A leucine stands out from the middle of a helix on this target, a bacterial PCRF domain-containing protein. To one side lie a threonine, a valine and a serine; to the other, a cluster of acids and then an arginine.

Target sequence: MAAPATVARRIDASLRDLEAEVSFLPQLAAYWPEESETAQVSYMLEWDELMDRLRGLERDYRSGQMTSEQAERYRALLRKLEEALPIIERLGLTRPPVTLQP

Starting design, a 77-residue minibinder: SEFIKKMTRYDAEVLLKAVEKLIYYREIQPGDIEKIEQYDELAQRVKKVFGVDLSDKDIDLLKELAEELEEYIKENQ

Predicted complex (target, then binder):
């Protein structure tokens, strides 16, 4: 079991990485038809890793491990993911495996 | 396996990552319905893109394939 400071650093890193990636999705969608099929598979694998981390964030949120500031960022991230669902579905990426309206 | 020798290094690296993910889905969360669906989707995509059917493969065969890909990638540095 990780120490509390280590858990907080993981939450920050996961929020940062997911926030950046979700913000990138519109640009990715515009470029997607020009990507090779291999590159598309490569991206799907990276997206799946991020979705696993998102499940971890949901557990952290529900267990009270987030600060108020982190919880606010997490809720904002969920709204952005919900807005991005049409892109996520169009590209064949894994749907976020969490409750989007906590 | 003979088909590996025809792959670019990049294709082999991506296939290796996919195989490793399939092994992970099989070993860590065997009863998780969401992971079973992710496994099937990935295997179907791998079949479409790389022509390799990894559906219902024995986990030992997946591990053997991963070892072959690792060796191929090293040899083609």

That leucine is the target's Leu45, and the binder lays its second and third helices across it. All structures here are modeled, and every verdict on binding is a prediction from those models, not a measurement. Each mutant is compared with the parent, the best design so far, and mutations always refer to the binder.

## Mutant 1: along the second helix

D11N/K21Y ranks far lower than the starting design. The binder's Asp11 hydrogen-bonds to the target's Thr38, which asparagine only grazes. Tyrosine at 21 still lies against the target's Leu45, but trades lysine's salt bridges to Glu49 and Asp52 for packing and hydrogen bonds along the acidic patch. Either mutation could be responsible.

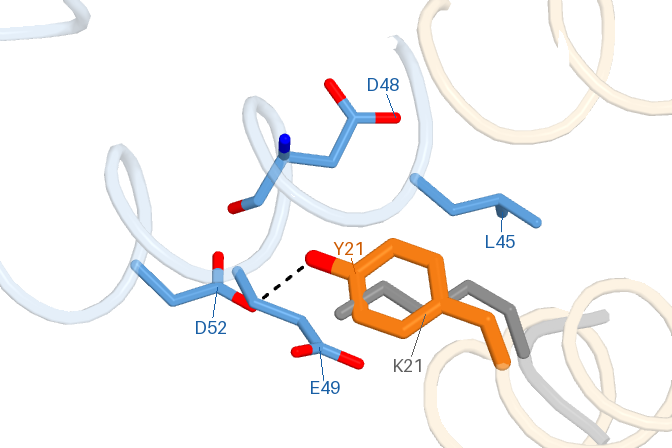
K21Y beside the target's Leu45, Asp48, Glu49 and Asp52, with the old side chain gray, the new one orange and target residues blue. Here and below, any dashes link polar atoms that lie close in one sampled model; the text follows the consensus of the predictions, so the two can differ.

## Mutant 2: both helices

Predicted affinity is lower for Y10W/K21Q/R45T. Tryptophan at 10 extends tyrosine's contact with the target's Thr38 to Ser42, but neutral Gln21 forms no salt bridges. On the third helix, short Thr45 hardly reaches the target's Val41 and Met44, where arginine rested. The losses may outweigh the larger ring's extra contact.

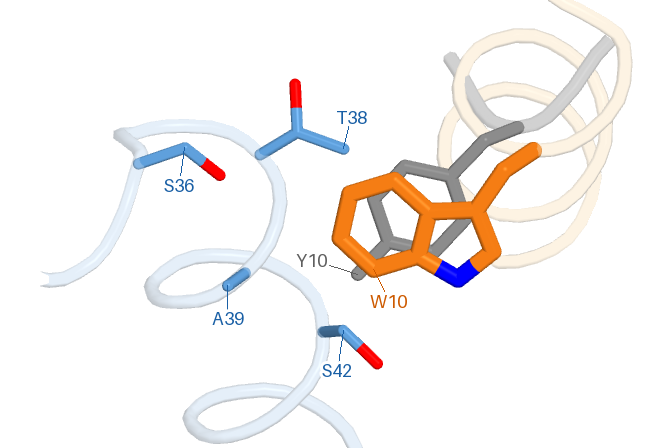
Y10W near the target's Thr38, Ala39 and Ser42.

## Mutant 3: leucine at 21

K21L ranks about level with the parent, which stays. Leucine gives up both salt bridges and only brushes the target's Leu45 and Asp48. Lysine's ion pairs therefore seem to add little here, perhaps because water competes well for exposed charges.

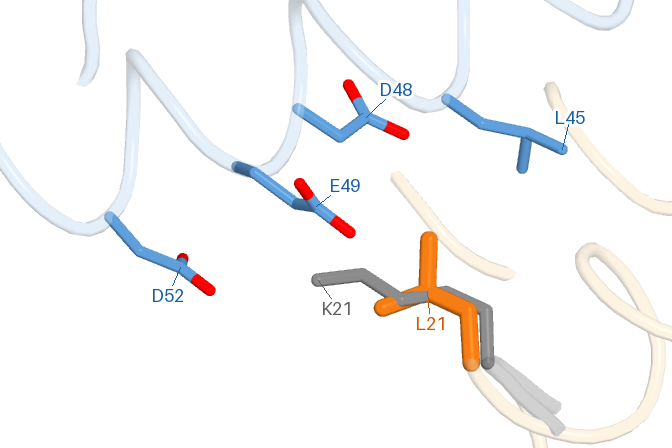
K21L with the target's Leu45, Asp48, Glu49 and Asp52.

## Mutant 4: the connecting loop

Q29M/D32N is a predicted gain and becomes the parent. In the loop between the two helices, the binder's Gln29 skims the target's Arg55 and Asp32 forms a salt bridge with it. Neither replacement keeps a steady target contact, and the binder's Glu34 loses its bridge to Arg55 too. These changes don't explain the improvement, though removing an acid might suit a largely acidic site.

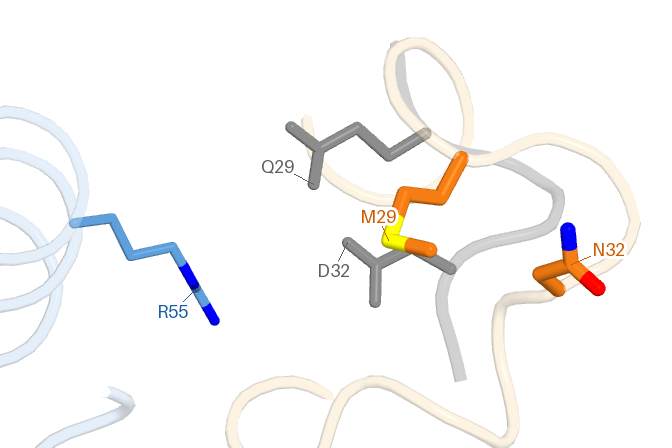
Q29M and D32N near the target's Arg55.

## Mutant 5: moving an arginine

Q38R/R45A is predicted to bind worse. In this parent, the binder's Gln38 sits against the target's Asp48 and Thr94 and hydrogen-bonds to Arg55; arginine keeps only Thr94. Alanine at 45 still meets the target's Met44 but loses Val41 and a hydrogen bond to the Leu91 backbone. The binder's Phe50 also leaves Val41, so thinner packing may contribute.

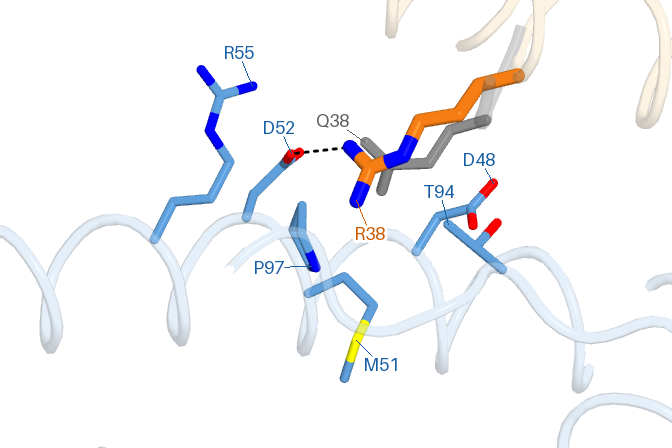
Q38R among the target's Asp48, Asp52, Arg55 and Thr94.

## Mutant 6: positions 24 and 38

Y24K/Q38L comes out as a predicted loss. Lysine at 24 forms a salt bridge with the target's Asp52, which tyrosine scarcely reaches. Leucine at 38 keeps the target's Thr94 but drops Asp48 and cannot hydrogen-bond to Arg55, and the binder's Phe50 again slips off Val41. A nonpolar side chain may be a poor match for the charges around position 38.

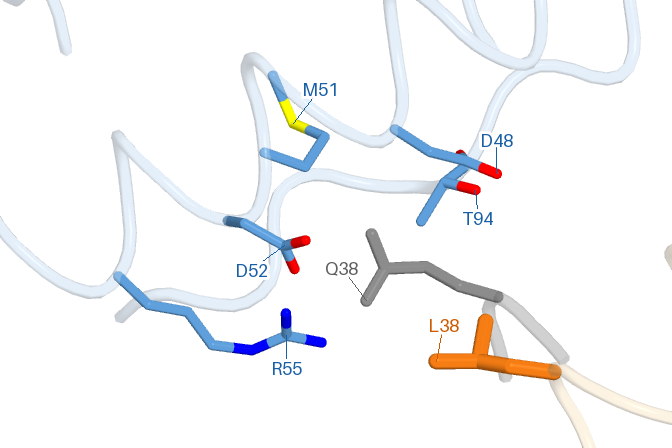
Q38L facing the target's Asp48, Arg55 and Thr94.

## Mutant 7: arginine at 38

Q38R alone ranks lower. Arginine keeps the target's Thr94 and forms salt bridges with Asp48 and Asp52, while the binder's Glu34 regains Arg55. That looks attractive, but glutamine's hydrogen bond to the target's Arg55 is gone, and the new ion pairs apparently don't compensate in this parent.

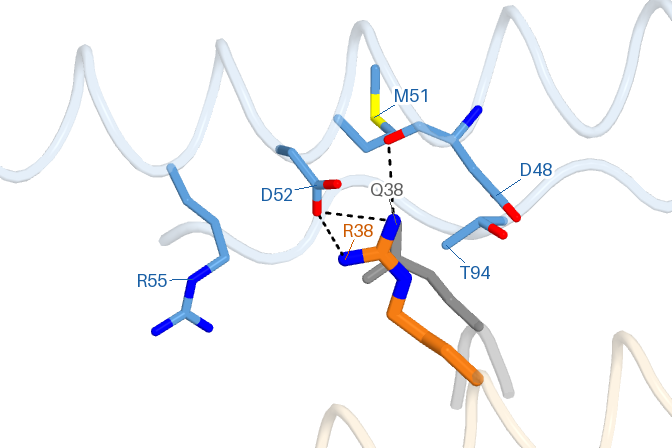
Q38R with the target's Asp48, Asp52, Arg55 and Thr94.

## Mutant 8: redistributing charge

Y24E/E41K leaves predicted affinity essentially unchanged, and the parent stays. Glutamate at 24 puts a negative charge near the target's Glu49 and Asp52. On the third helix, Lys41 replaces glutamate's hydrogen bond to the target's Thr94 with one to the Gly92 backbone. A penalty and a benefit could be cancelling, or both mutations could matter little.

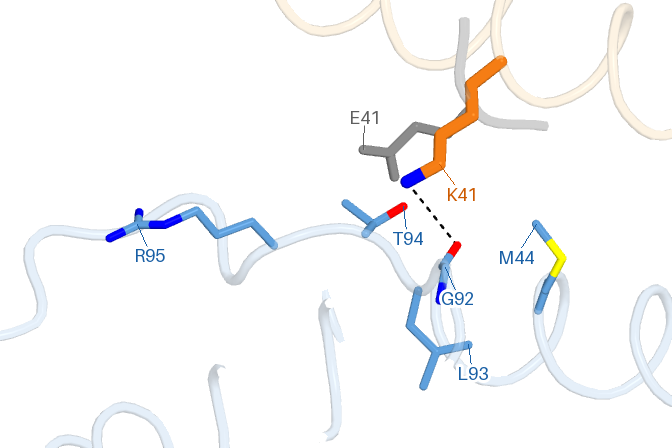
E41K beside the target's Gly92, Leu93 and Thr94.

## Mutant 9: three scattered positions

T8S/K21R/E41K ranks higher and takes over as parent. Position 8, in a loop, has no lasting target contact either way. Arginine at 21 keeps the target's Leu45 and Asp52 and loses the Glu49 bridge, but now lies against Asp48 and hydrogen-bonds to its backbone. Lys41 bonds to the backbone of the target's Gly92 and Leu93, a natural role for an amine near carbonyl oxygens.

Elsewhere, the binder's Tyr25, Glu34 and Lys48 pick up the target's Asp48, Arg55 and Glu37, respectively. No single mutation can take the credit.

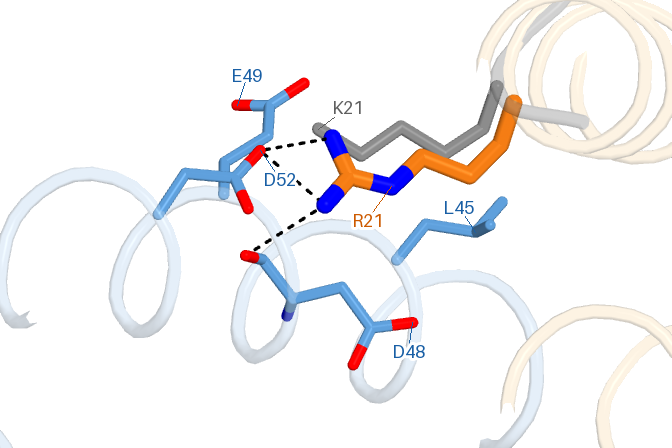
K21R against the target's Leu45, Asp48, Glu49 and Asp52.

## Mutant 10: positions 10 and 17

With Y10H/K17E, predicted affinity is lower. Histidine's smaller ring makes only slight contact with the target's Thr38, where tyrosine sat snugly. Glu17 lies closer to the target's Leu45 than lysine did, but brings negative charge to an acidic surface. The binder's Phe50 also loses Thr38, and its Lys41 the bond to Gly92. Reduced cover of Thr38 is one plausible cause.

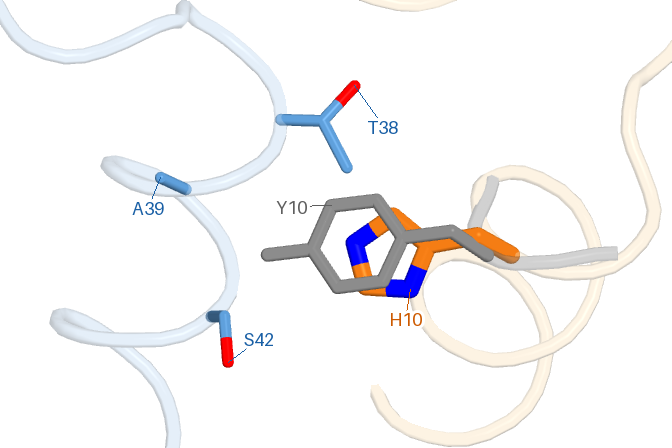
Y10H near the target's Thr38, Ala39 and Ser42.

## Mutant 11: two nonpolar replacements

K17I/Y24F brings a large predicted loss. Isoleucine at 17 settles against the target's Leu45, which lysine only brushes, and Phe24 stays as marginal to the target's Asp52 as tyrosine. The binder's Lys48 loses its bridge to the target's Glu37, but the contacts hardly account for a drop this size.

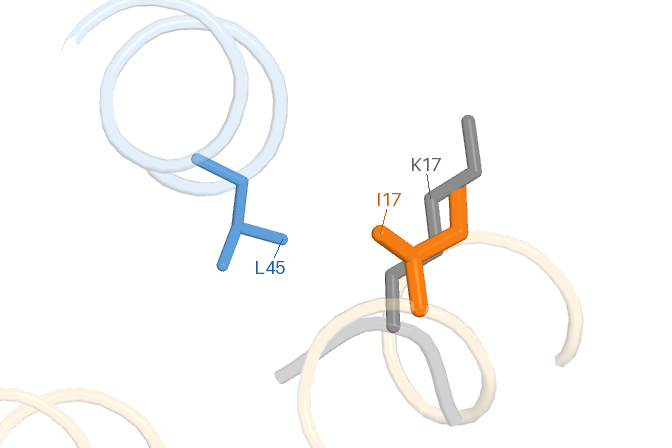
K17I next to the target's Leu45.

## Mutant 12: phenylalanine at 45

R45F ranks far lower. The binder's Arg45 rests on the target's Met44 and hydrogen-bonds to Gln40, whereas phenylalanine meets Glu37, Thr38 and Val41. Other contacts break too: the binder's Asp11 loses its bond to Thr38, Ala18 leaves Leu45, and Arg21 loses the Asp48 backbone. The ring seems to find its new packing by shifting the whole binder.

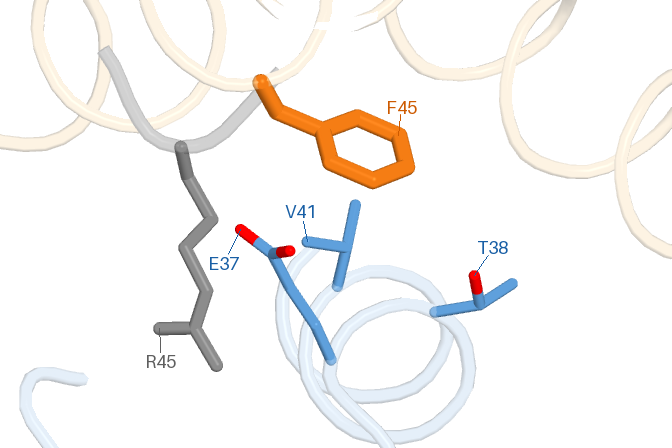
R45F with the target's Glu37, Thr38 and Val41, the old binder laid onto the new pose.

## Mutant 13: two aromatic rings

R21Y/K48F is predicted to bind much worse. Tyrosine at 21 keeps the packing against the target's Leu45 and Asp48 but loses the backbone hydrogen bond and the Asp52 bridge. On the third helix, Phe48 only grazes the target's Glu37, lysine's former partner. Both mutants carrying Tyr21 fall steeply, which suggests a poor fit, although neither tests it alone.

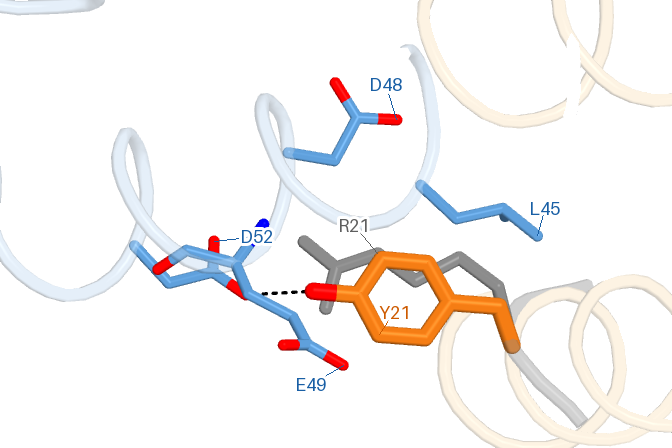
R21Y beside the target's Leu45, Asp48, Glu49 and Asp52.

## Mutant 14: phenylalanine at 14

For V14F, predicted affinity is far lower. The binder's Val14 nestles among the target's Thr38, Val41 and Ser42. With phenylalanine, the model cannot place the binder reliably, so there are no new contacts to trust. The likeliest reading is that the ring is too big for the space.

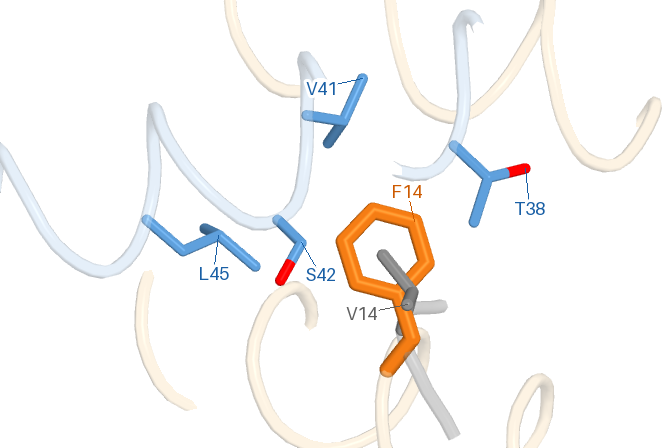
V14F among the target's Thr38, Val41, Ser42 and Leu45.

## Mutant 15: positions 10 and 27

Y10K/E27D ranks below the parent. Lysine at 10 abandons tyrosine's contact with the target's Thr38, while neither acid at 27 engages the target consistently. As with Y10H/K17E, the binder's Phe50 loses Thr38 and its Lys41 loses the Gly92 bond. The repeat suggests that Tyr10 helps seat the binder.

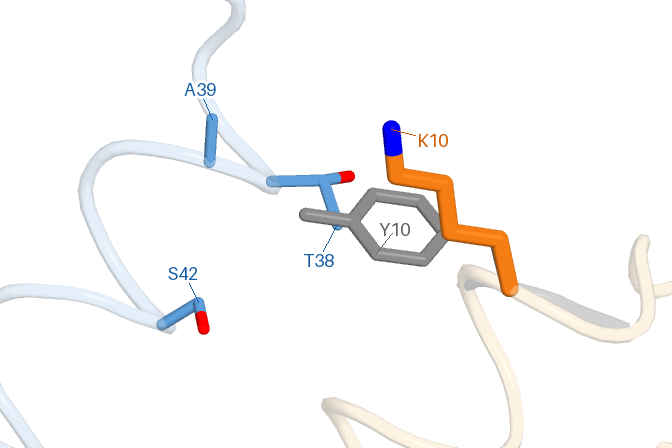
Y10K near the target's Thr38, Ala39 and Ser42.

## Mutant 16: position 38 revisited

Q38R, now made alongside Ser8, Arg21 and Lys41, is a predicted gain and is kept. Here the binder's Gln38 contacts only the target's Thr94. Arginine retains that, bridges to Asp48 and Asp52, and hydrogen-bonds to the Asp48 backbone. The binder's Arg21 gives up its own bond to that backbone, and its Lys48 loses the target's Glu37.

The same mutation ranked lower in the earlier parent. One possible difference is that glutamine then had a bond to the target's Arg55 to lose, and now has none.

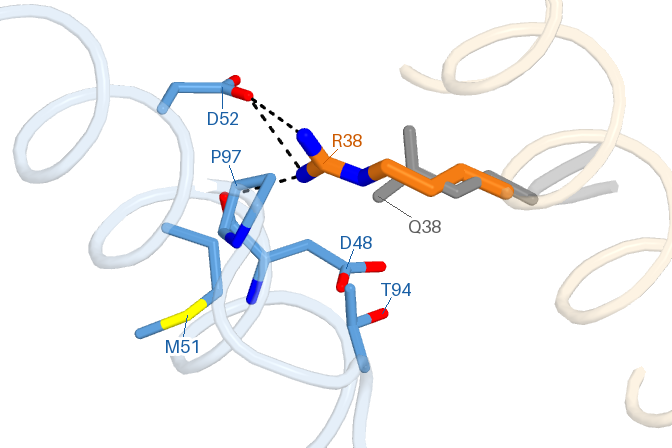
Q38R with the target's Asp48, Met51, Asp52, Thr94 and Pro97.

## The best design

The best design carries T8S/K21R/Q29M/D32N/Q38R/E41K. It ranks far higher than the start, with a confidently modeled interface.

Final sequence: SEFIKKMSRYDAEVLLKAVERLIYYREIMPGNIEKIERYDKLAQRVKKVFGVDLSDKDIDLLKELAEELEEYIKENQ

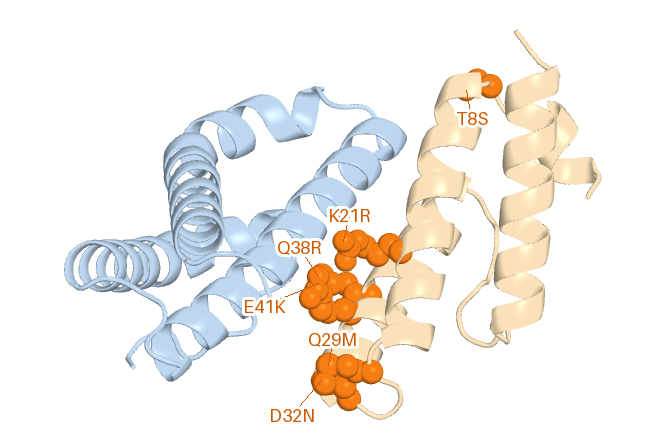
The final complex, with the target pale blue, the binder pale orange and side chains that differ from the start as orange spheres.

## What this target wants

Around the target's Thr38, Val41 and Ser42, the predictions favor the original fit: compact Val14, aromatic Tyr10 and hydrogen-bonding Asp11, with the binder's Val49 and Phe50 alongside. The binder's Ala18 and Leu42 cover the target's Leu45, and its long, polar Arg45 reaches Gln40 and Met44.

At the target's Asp48 and Asp52, the predictions favor arginines at binder positions 21 and 38, with Tyr25 adding a hydrogen bond, though the benefit at 38 depends on its surroundings. The binder's Lys41 meets the target's Gly92 loop and its Glu34 pairs with Arg55, while the connecting loop appears to need no salt bridge.

The predictions argue most clearly against phenylalanine at binder positions 14 and 45. Combined mutations also caution against tyrosine at 21, histidine or lysine at 10, and shortening 45. An extra salt bridge or nonpolar contact is not enough for a predicted gain, so check what the rest of the interface gives up for it.